The binder covers a patch of a Chloroflexota PTS EIIB type-3 domain-containing protein where loops present a tryptophan, a histidine and a leucine beside a partly hydrophobic helical surface.

Target sequence: MRVLIVCSWGMSTSLLVDSMLAAAQERGCELSVEALSAGEYAERVDACDIVLIAPQIRHLRKSIEKLAASAGKPVALIEPFHYATMNGQAVLEQVLSLLPSEGKTAT

Starting nanobody (VHH) sequence: EVQLVESGGGLVQPGGSLRLSCVGSGRGFDDYFVGWYRQAPGQEPEFLARIADDGELFYADSVKGRFTISRDLAKSTVYLQMDYLKPEDTAVYYCNAINVPLASEAWGQGTQVTVSS

Predicted structure:
């Protein structure tokens, strides 16, 4: 499962990404996460399974969502609280809720 | 392909005003989302304001009520009107233009704003 995080210039997401990867490992879920700027996003969107929008770049949300829809990719804004607290488990739960087969695991 | 030139920075007293200009050139500039960021030494870059291609406006809470973004399509120019300036507004101010579907993003070279008594 490949996740793109679209984020703002100069923003570090490495702690959140590390937390998401740890949560995925605990679940036995294969996960890759790439963080990139909105200017790089269009070139990578076809190669991902889901798009996440960092809260700091919500002023571009409409344009990011429109391109994701055209590419047939689910998209969500990362909950600001989960981003601020680097809660990779909660963000992974957002991802899984949007993916029909991955997010619908019984129990 | 899009190029941006900022101007209008300078030294101003606390409580003063400045208007920054961002002149865009290149194909399709009117369809870009255009905004302003600033960065002070030793600090992370800060988003300030953006105007969408359809005219929707966005402001950071830190500047809402003091800063106003506007666009003159005939002049291919975006303005940042800054009122009631404070010493903490001292930074290099950058214009940014982005067209997400085209993977096209441009930054200006920056203009220094210094607020000092």
């Amino acid at each position: 499962m490949r996740v793109l995080i679209v984020c703002s210039w100069g923003m570090s997401t490495s702690l959140l990404v590390d937390s998401m990867l740890a949560a995925a490992q605990e679940r036995g879920c294969e996960l890759s996460v790439e963080a990139l700027s909105a200017g790089e996003y269009a070139e990578r969107v076809d190669a991902c399974d889901i798009v996440l929008i960092a809260p700091q770049i919500r002023h571009l949300r409409k344009s990011i969502e429109k391109l994701a829809a055209s590419a047939g990719k689910p998209v969500a804004l990362i909950e600001p609280f989960h981003y601020a607290t680097m809660n990779g488990q909660a963000v992974l739960e957002q991802v899984l809720s949007l993916l029909p087969s991955e997010g619908k695991t019984a129990t | 392909e899009v190029q941006l030139v900022e101007s209008g920075g300078g030294l101003v007293q606390p409580g003063g005003s400045l208007r920054l200009s961002c002149v865009g050139s290149g194909r399709g500039f009117d369809d870009y989302f255009v905004g302003w960021y600033r960065q002070a030494p030793g600090q992370e870059p800060e988003f300030l304001a953006r105007i969408a291609d359809d005219g929707e406006l966005f402001y950071a809470d830190s500047v809402k009520g003091r800063f106003t973004i506007s666009r003159d399509l005939a002049k291919s120019t975006v303005y940042l009107q800054m009122d009631y300036l404070k010493p903490e507004d001292t930074a290099v101010y950058y214009c940014n233009a982005i067209n997400v579907p085209l993977a096209s993003e441009a930054w200006g070279q920056g203009t220094q704003v210094t607020v000092s008594s």

Numbering runs sequentially along each chain, not by an antibody scheme. All structures and outcomes here are predicted, so real binding may differ.

At the start, the nanobody's framework surrounds target W9, its CDR2 loop meets target H59 and K62, and all three CDRs converge on target L60. Each step swaps binder residues in the parent, the best design so far, and is judged against it.

## Step 1: I98T

Q: With I98T, is binding tightened or loosened?

A: Greatly loosened, by the prediction. Binder I98, in CDR3, rests against target A38 and L60. Threonine brings a hydroxyl to these nonpolar neighbours, a plausible cost, though the variant cannot be placed reliably on the target.

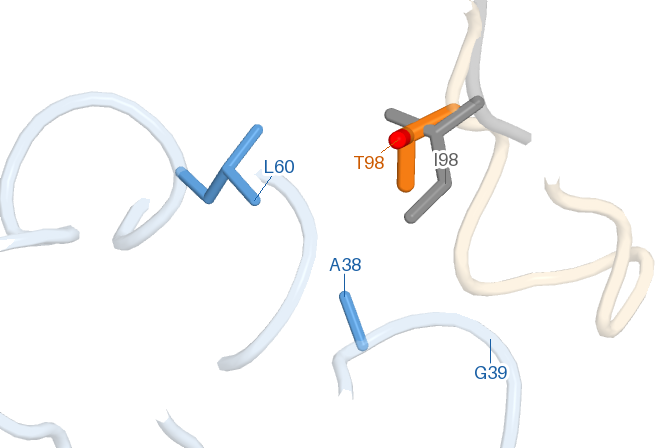
I98T beside target A38, G39 and L60, with the old side chain gray, the new one orange and target residues blue. These views use one predicted model apiece and draw its polar contacts as dashes; the text follows the consensus of the predictions, so the two can differ.

## Step 2: I98V/A103G

Q: Would I welcome or regret I98V/A103G, binding-wise?

A: Welcome it: predicted binding improves, and this becomes the parent. Valine stays against target L60 but gives up target A38. Binder position 103 leaves target E43 and grazes G39 and A42, while binder Y37 gains a hydrogen bond to target S8. A slimmer CDR3 may seat better, but neither swap can be credited alone.

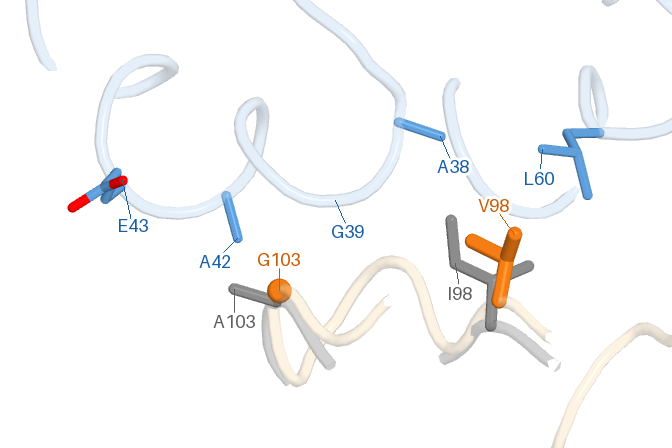
I98V/A103G with target A38, G39, A42, E43 and L60.

## Step 3: V100T/E105S

Q: Should V100T/E105S worry or reassure me?

A: Worry is justified, as binding is predicted to worsen sharply. Binder V100 nestles among target Y41, S63 and I64, and binder E105 hydrogen-bonds to target S37. The variant has no dependable docking position, perhaps because threonine is too polar or serine too short.

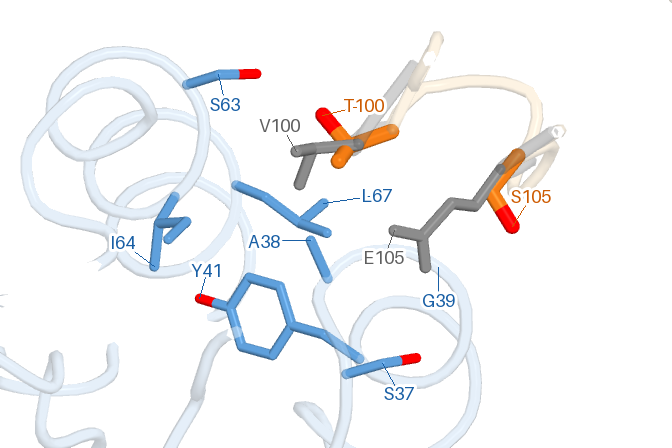
V100T/E105S laid onto the parent's pose, with target S37, A38, G39, Y41, S63, I64 and L67.

## Step 4: E56Q/F58Q

Q: Which tag fits E56Q/F58Q: better, worse or tie?

A: Worse, by a wide computed margin. In CDR2, binder E56 forms a salt bridge with target K62, and binder F58 leans on target H59. The glutamines remove both a charge and an aromatic ring. Either loss could explain why no convincing complex emerges.

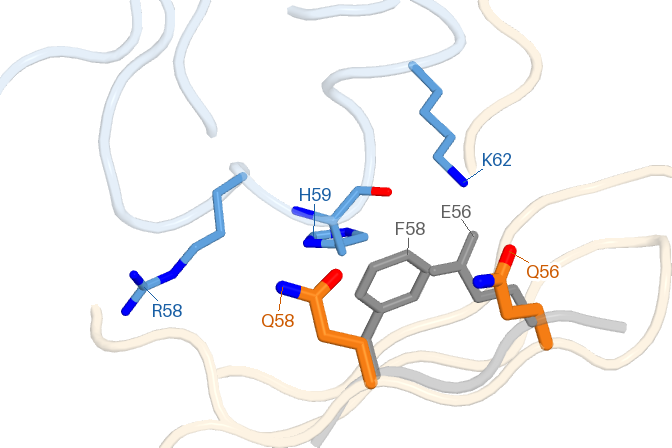
E56Q/F58Q near target R58, H59 and K62.

## Step 5: V98T/G103S

Q: How would binding shift with V98T/G103S?

A: It is expected to weaken greatly, and the binder's placement becomes uncertain. Threonine resembles valine in shape, so polarity beside target L60 is a suspect, as in step 1. Serine might also crowd target G39 and A42, which glycine only brushes.

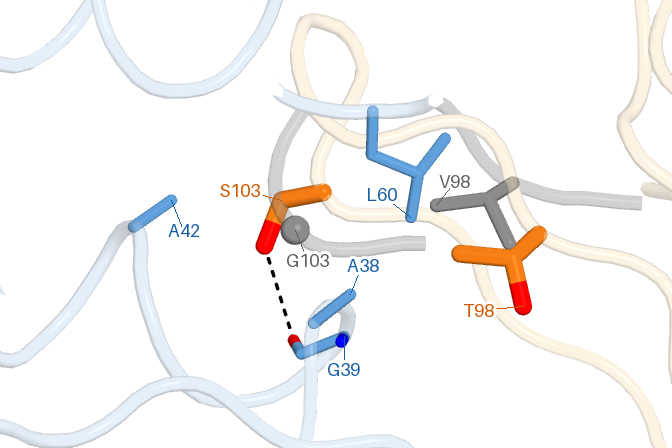
V98T/G103S with target A38, G39, A42 and L60.

## Step 6: V100M

Q: What effect does V100M have on affinity?

A: Predicted affinity falls steeply. Methionine keeps valine's contacts with target Y41, S63 and I64 and reaches A38 and L60 too. Touching more does not mean fitting better: a long, flexible chain may suit this spot less than a compact one.

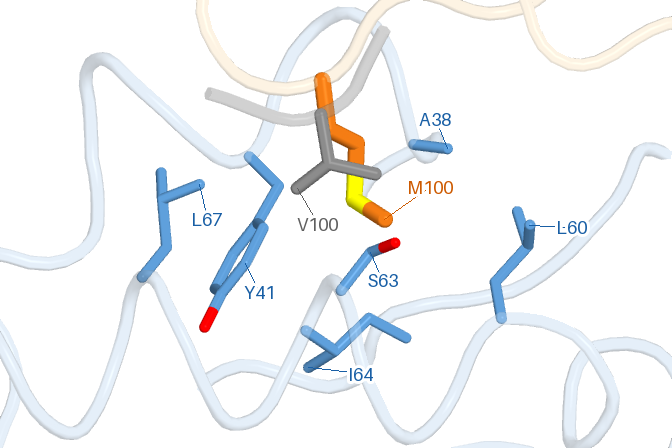
V100M among target A38, Y41, L60, S63, I64 and L67.

## Step 7: G28T/F58Y

Q: Does G28T/F58Y tighten or loosen binding?

A: It loosens it, as modelled. Binder position 28, in CDR1, has no lasting contact before or after, and tyrosine lies against target H59 as phenylalanine does. The contacts do not explain the decline.

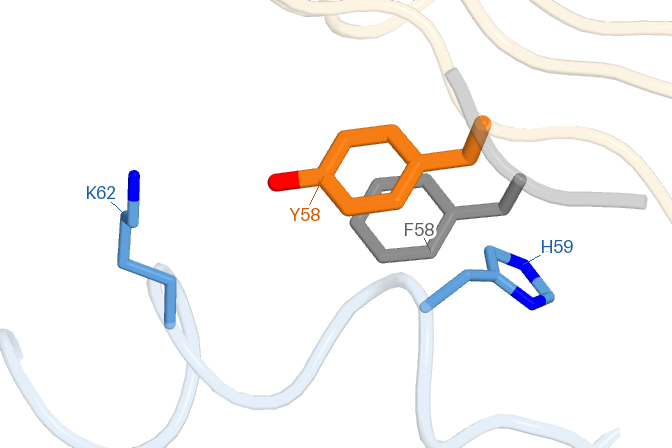
F58Y beside target H59 and K62.

## Step 8: F33L/F58L

Q: Would I be glad or sorry to order F33L/F58L?

A: Probably sorry, since predicted binding gets far worse. In the parent, CDR1 residue F33 covers target L60 and S63, and binder F58 meets target H59. Leucines keep both positions hydrophobic but lack the flat rings, and the variant finds no reliable fit. This pair alone cannot show which swap matters.

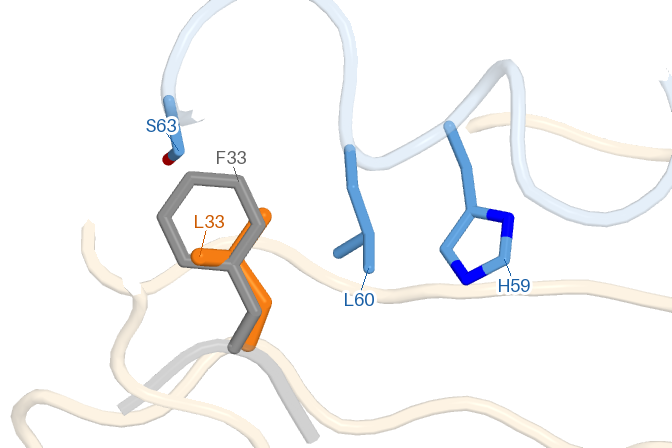
F33L with target H59, L60 and S63.

## Step 9: F33L

Q: Is F33L alone cause for hope or concern?

A: Hope: it is predicted to enhance binding, and it joins the parent. Leucine holds on to target L60 while releasing S63, so the ring appears dispensable. That points to F58L, alone or in combination, as the trouble in step 8.

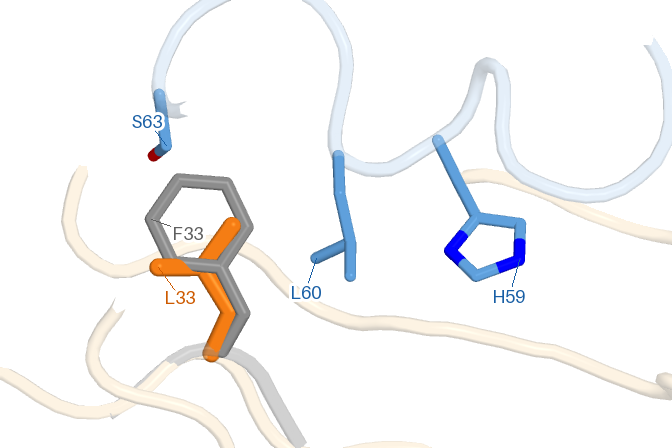
F33L beside target H59, L60 and S63.

## Step 10: L33A/P101G

Q: Is L33A/P101G better, worse or a tie?

A: Better in the prediction, and both swaps carry forward. Alanine only skims target L60, where leucine sits firmly. Glycine keeps proline's light touch on target A42 but loses that on L67. Binder D54 also gains a salt bridge to target K62. Less bulk or a freer CDR3 may let the binder settle differently.

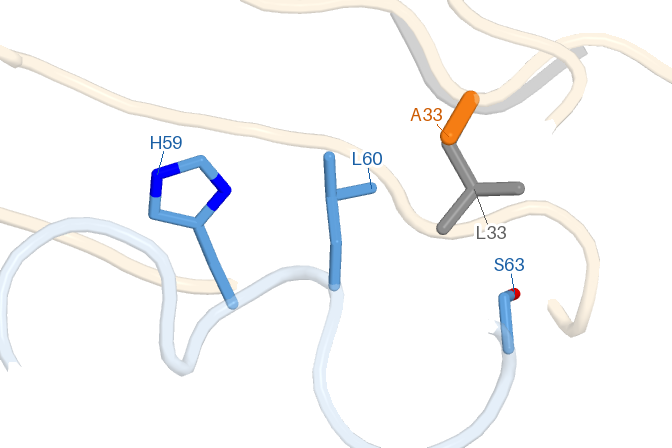
L33A near target H59, L60 and S63.

## Step 11: G101D

Q: How would binding shift if the binder took on G101D?

A: It is expected to stay about level, so the parent keeps glycine. Aspartate still grazes target A42 and now also S63, K66 and L67, while binder V100 picks up target L67. The new charge forms no salt bridge with the nearby lysine, consistent with a peripheral position.

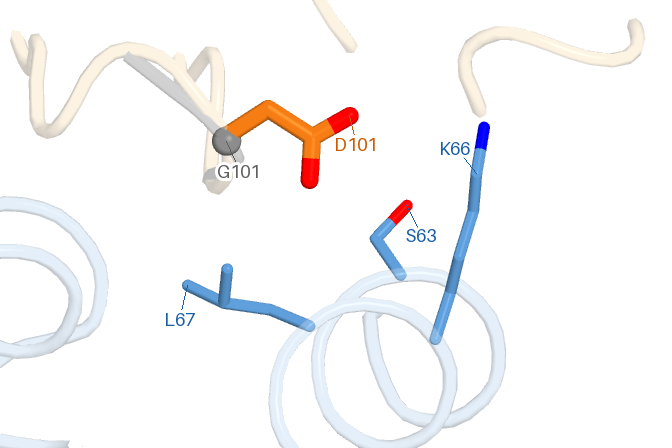
G101D with target S63, K66 and L67.

## Step 12: A33V/G101D

Q: What does A33V/G101D do to affinity?

A: Computed affinity drops heavily, leaving no trustworthy complex. Since G101D alone is neutral, suspicion falls on valine replacing the alanine beside target L60. Size alone is a poor explanation, because leucine and phenylalanine fit in earlier parents. Valine's branching next to the backbone may be the difficulty.

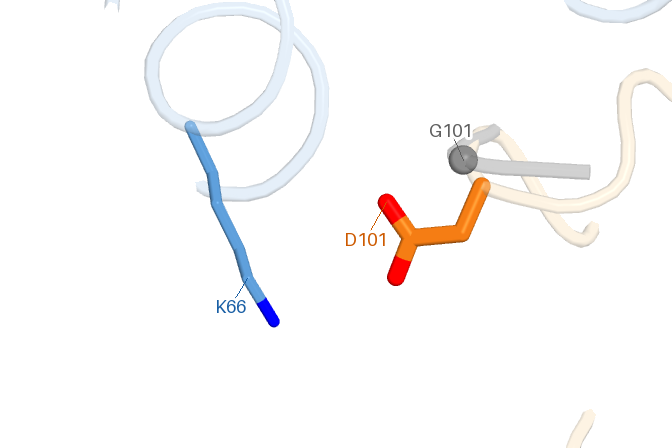
G101D beside target K66.

## Step 13: F58Y/G101D

Q: With F58Y/G101D, is binding tighter or looser?

A: Seemingly neither, as predicted, and the parent stands. Tyrosine preserves the ring contact with target H59. Binder V100 gains target L67, while binder D54 loses its salt bridge to target K62, changes that may offset each other.

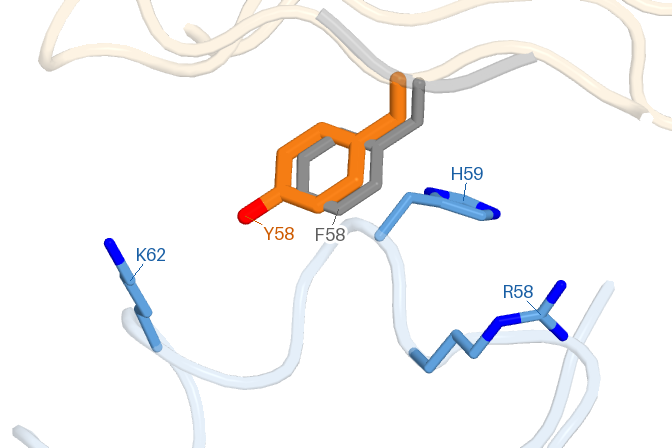
F58Y with target R58, H59 and K62.

## Step 14: A33K/R50G

Q: Binding-wise, is A33K/R50G one to order or skip?

A: Skip it, as modelled binding is far worse. Binder R50 hydrogen-bonds to target H59 and lies along H59 and L60, whereas glycine scarcely reaches the histidine. Lysine does contact target L60. The framework shifts too: binder Y37 and F47 engage target Q56, and binder P45 trades target G10 for M11. Losing arginine is a likely cause, though lysine may contribute.

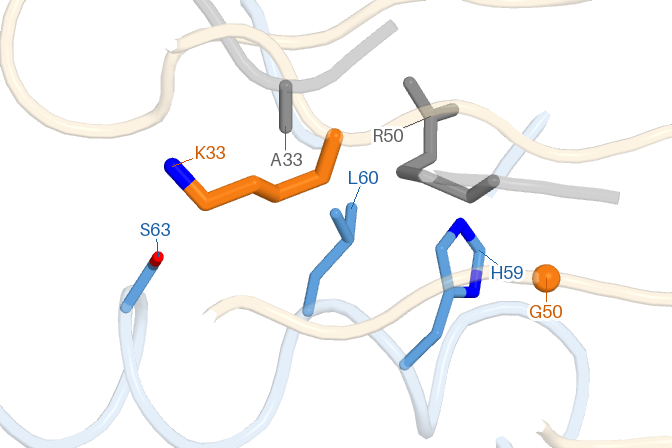
A33K/R50G near target H59, L60 and S63.

## Step 15: F58T

Q: Should I feel easy or uneasy about F58T?

A: Uneasy, because binding is predicted to deteriorate greatly. Threonine still touches target H59, but presumably cannot match the broad face that phenylalanine offers the histidine ring. This single swap supports the need for an aromatic residue suggested by steps 4 and 8.

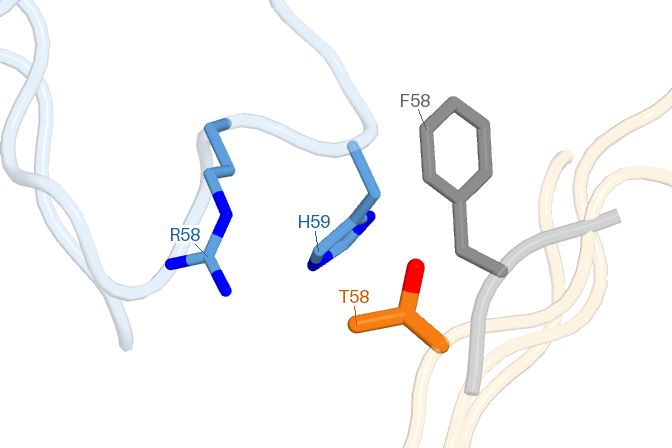
F58T beside target R58 and H59.

## Step 16: V100I/G103Y

Q: Does V100I/G103Y rate as better, worse or a tie?

A: Much worse, as computed. Isoleucine adds target A38 and L67 to valine's contacts, and tyrosine presses on target A42 and E43 where glycine hardly meets the surface. Binder E105 loses its hydrogen bond to target S37, suggesting that the added bulk displaces CDR3.

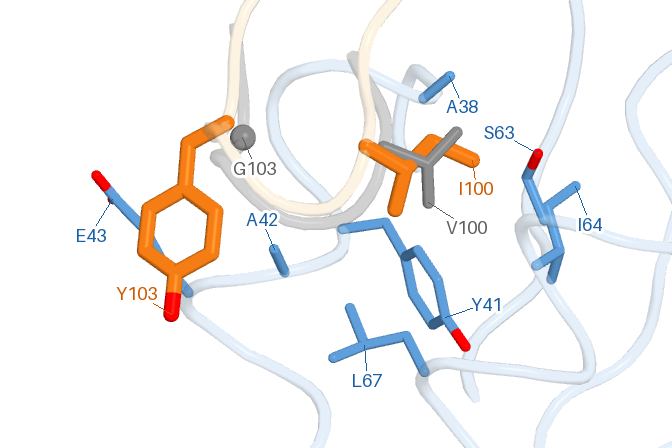
V100I/G103Y among target A38, Y41, A42, E43, S63, I64 and L67.

## Step 17: F58Y/L102I

Q: How would binding respond to F58Y/L102I?

A: It is predicted to change little, and neither swap is kept. Binder position 58 retains a ring against target H59, and isoleucine brushes target A42 just as leucine does. Both swaps conserve the local chemistry.

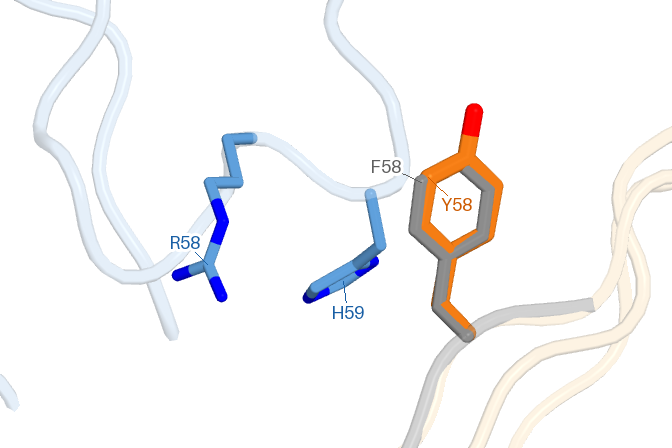
F58Y near target R58 and H59.

## Step 18: V100T/S104T

Q: How does V100T/S104T affect affinity?

A: Predicted affinity decreases sharply. Binder T100 hydrogen-bonds to target S63 and touches A38, but abandons target Y41 and I64. Binder position 104 still skims target G39, while binder E105 loses its hydrogen bond to that glycine's backbone. The new polar bond apparently cannot repay these losses, though the swaps are not separated.

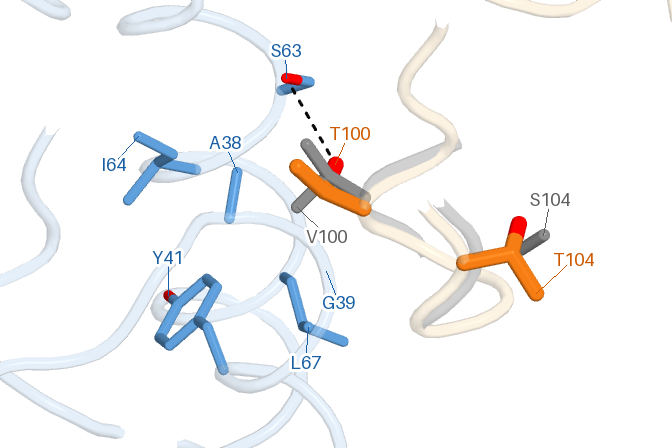
V100T/S104T with target A38, G39, Y41, S63, I64 and L67.

## Step 19: V100E/S104T

Q: Is binding tightened or loosened by V100E/S104T?

A: Greatly loosened, going by the prediction, with no credible bound arrangement. Glutamate would put a charge where valine meets target Y41 and I64, probably a costly burial. S104T, beside target G39, may share the blame.

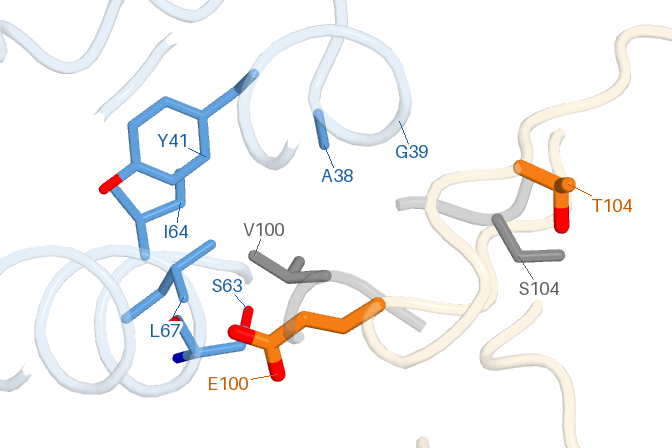
V100E/S104T among target A38, G39, Y41, S63, I64 and L67.

## The resulting design

The best design is the parent from step 10. It carries F33A/I98V/P101G/A103G relative to the start and is predicted to bind far better.

Final sequence: EVQLVESGGGLVQPGGSLRLSCVGSGRGFDDYAVGWYRQAPGQEPEFLARIADDGELFYADSVKGRFTISRDLAKSTVYLQMDYLKPEDTAVYYCNAVNVGLGSEAWGQGTQVTVSS

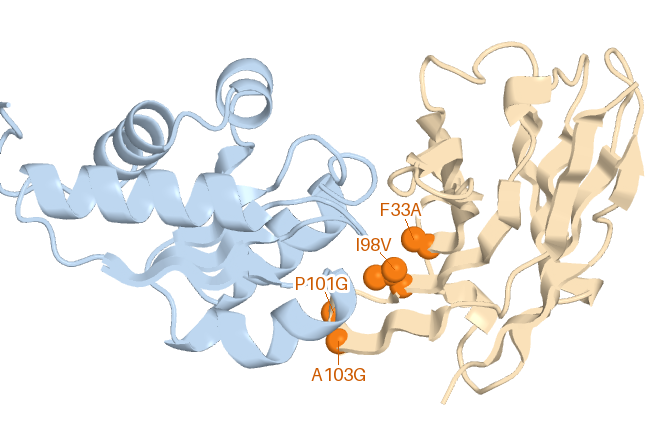
The whole final complex, with the target pale blue, the binder pale orange and side chains that differ from the start as orange spheres.

## What this target wants

The predictions favor a framework cradle for target W9, built from binder Y37, Q39, P45, Y94 and W107, although no swap tests these directly. Target H59 is held by binder F47, R50 and an aromatic residue at 58, where phenylalanine serves and tyrosine is tolerated in two of three pairings. Acidic binder residues at 54 and 56 pair with target K62.

In CDR3, the favored design places compact, nonpolar valines at 98, against target A38 and L60, and at 100, against target Y41, S63 and I64. Binder E105 adds hydrogen bonds to target S37 and G39. Around these anchors, the predictions favor small binder residues, alanine at 33 and glycine at 101 and 103, though each arrives with a second swap and 101 also accepts aspartate.

They argue against threonine at binder position 98, polar or larger side chains at 100, valine at 33, bulk at 103, and losing R50 or the ring at 58, with several of these warnings resting on paired swaps. On this surface, extra contacts alone are a poor guide to predicted binding.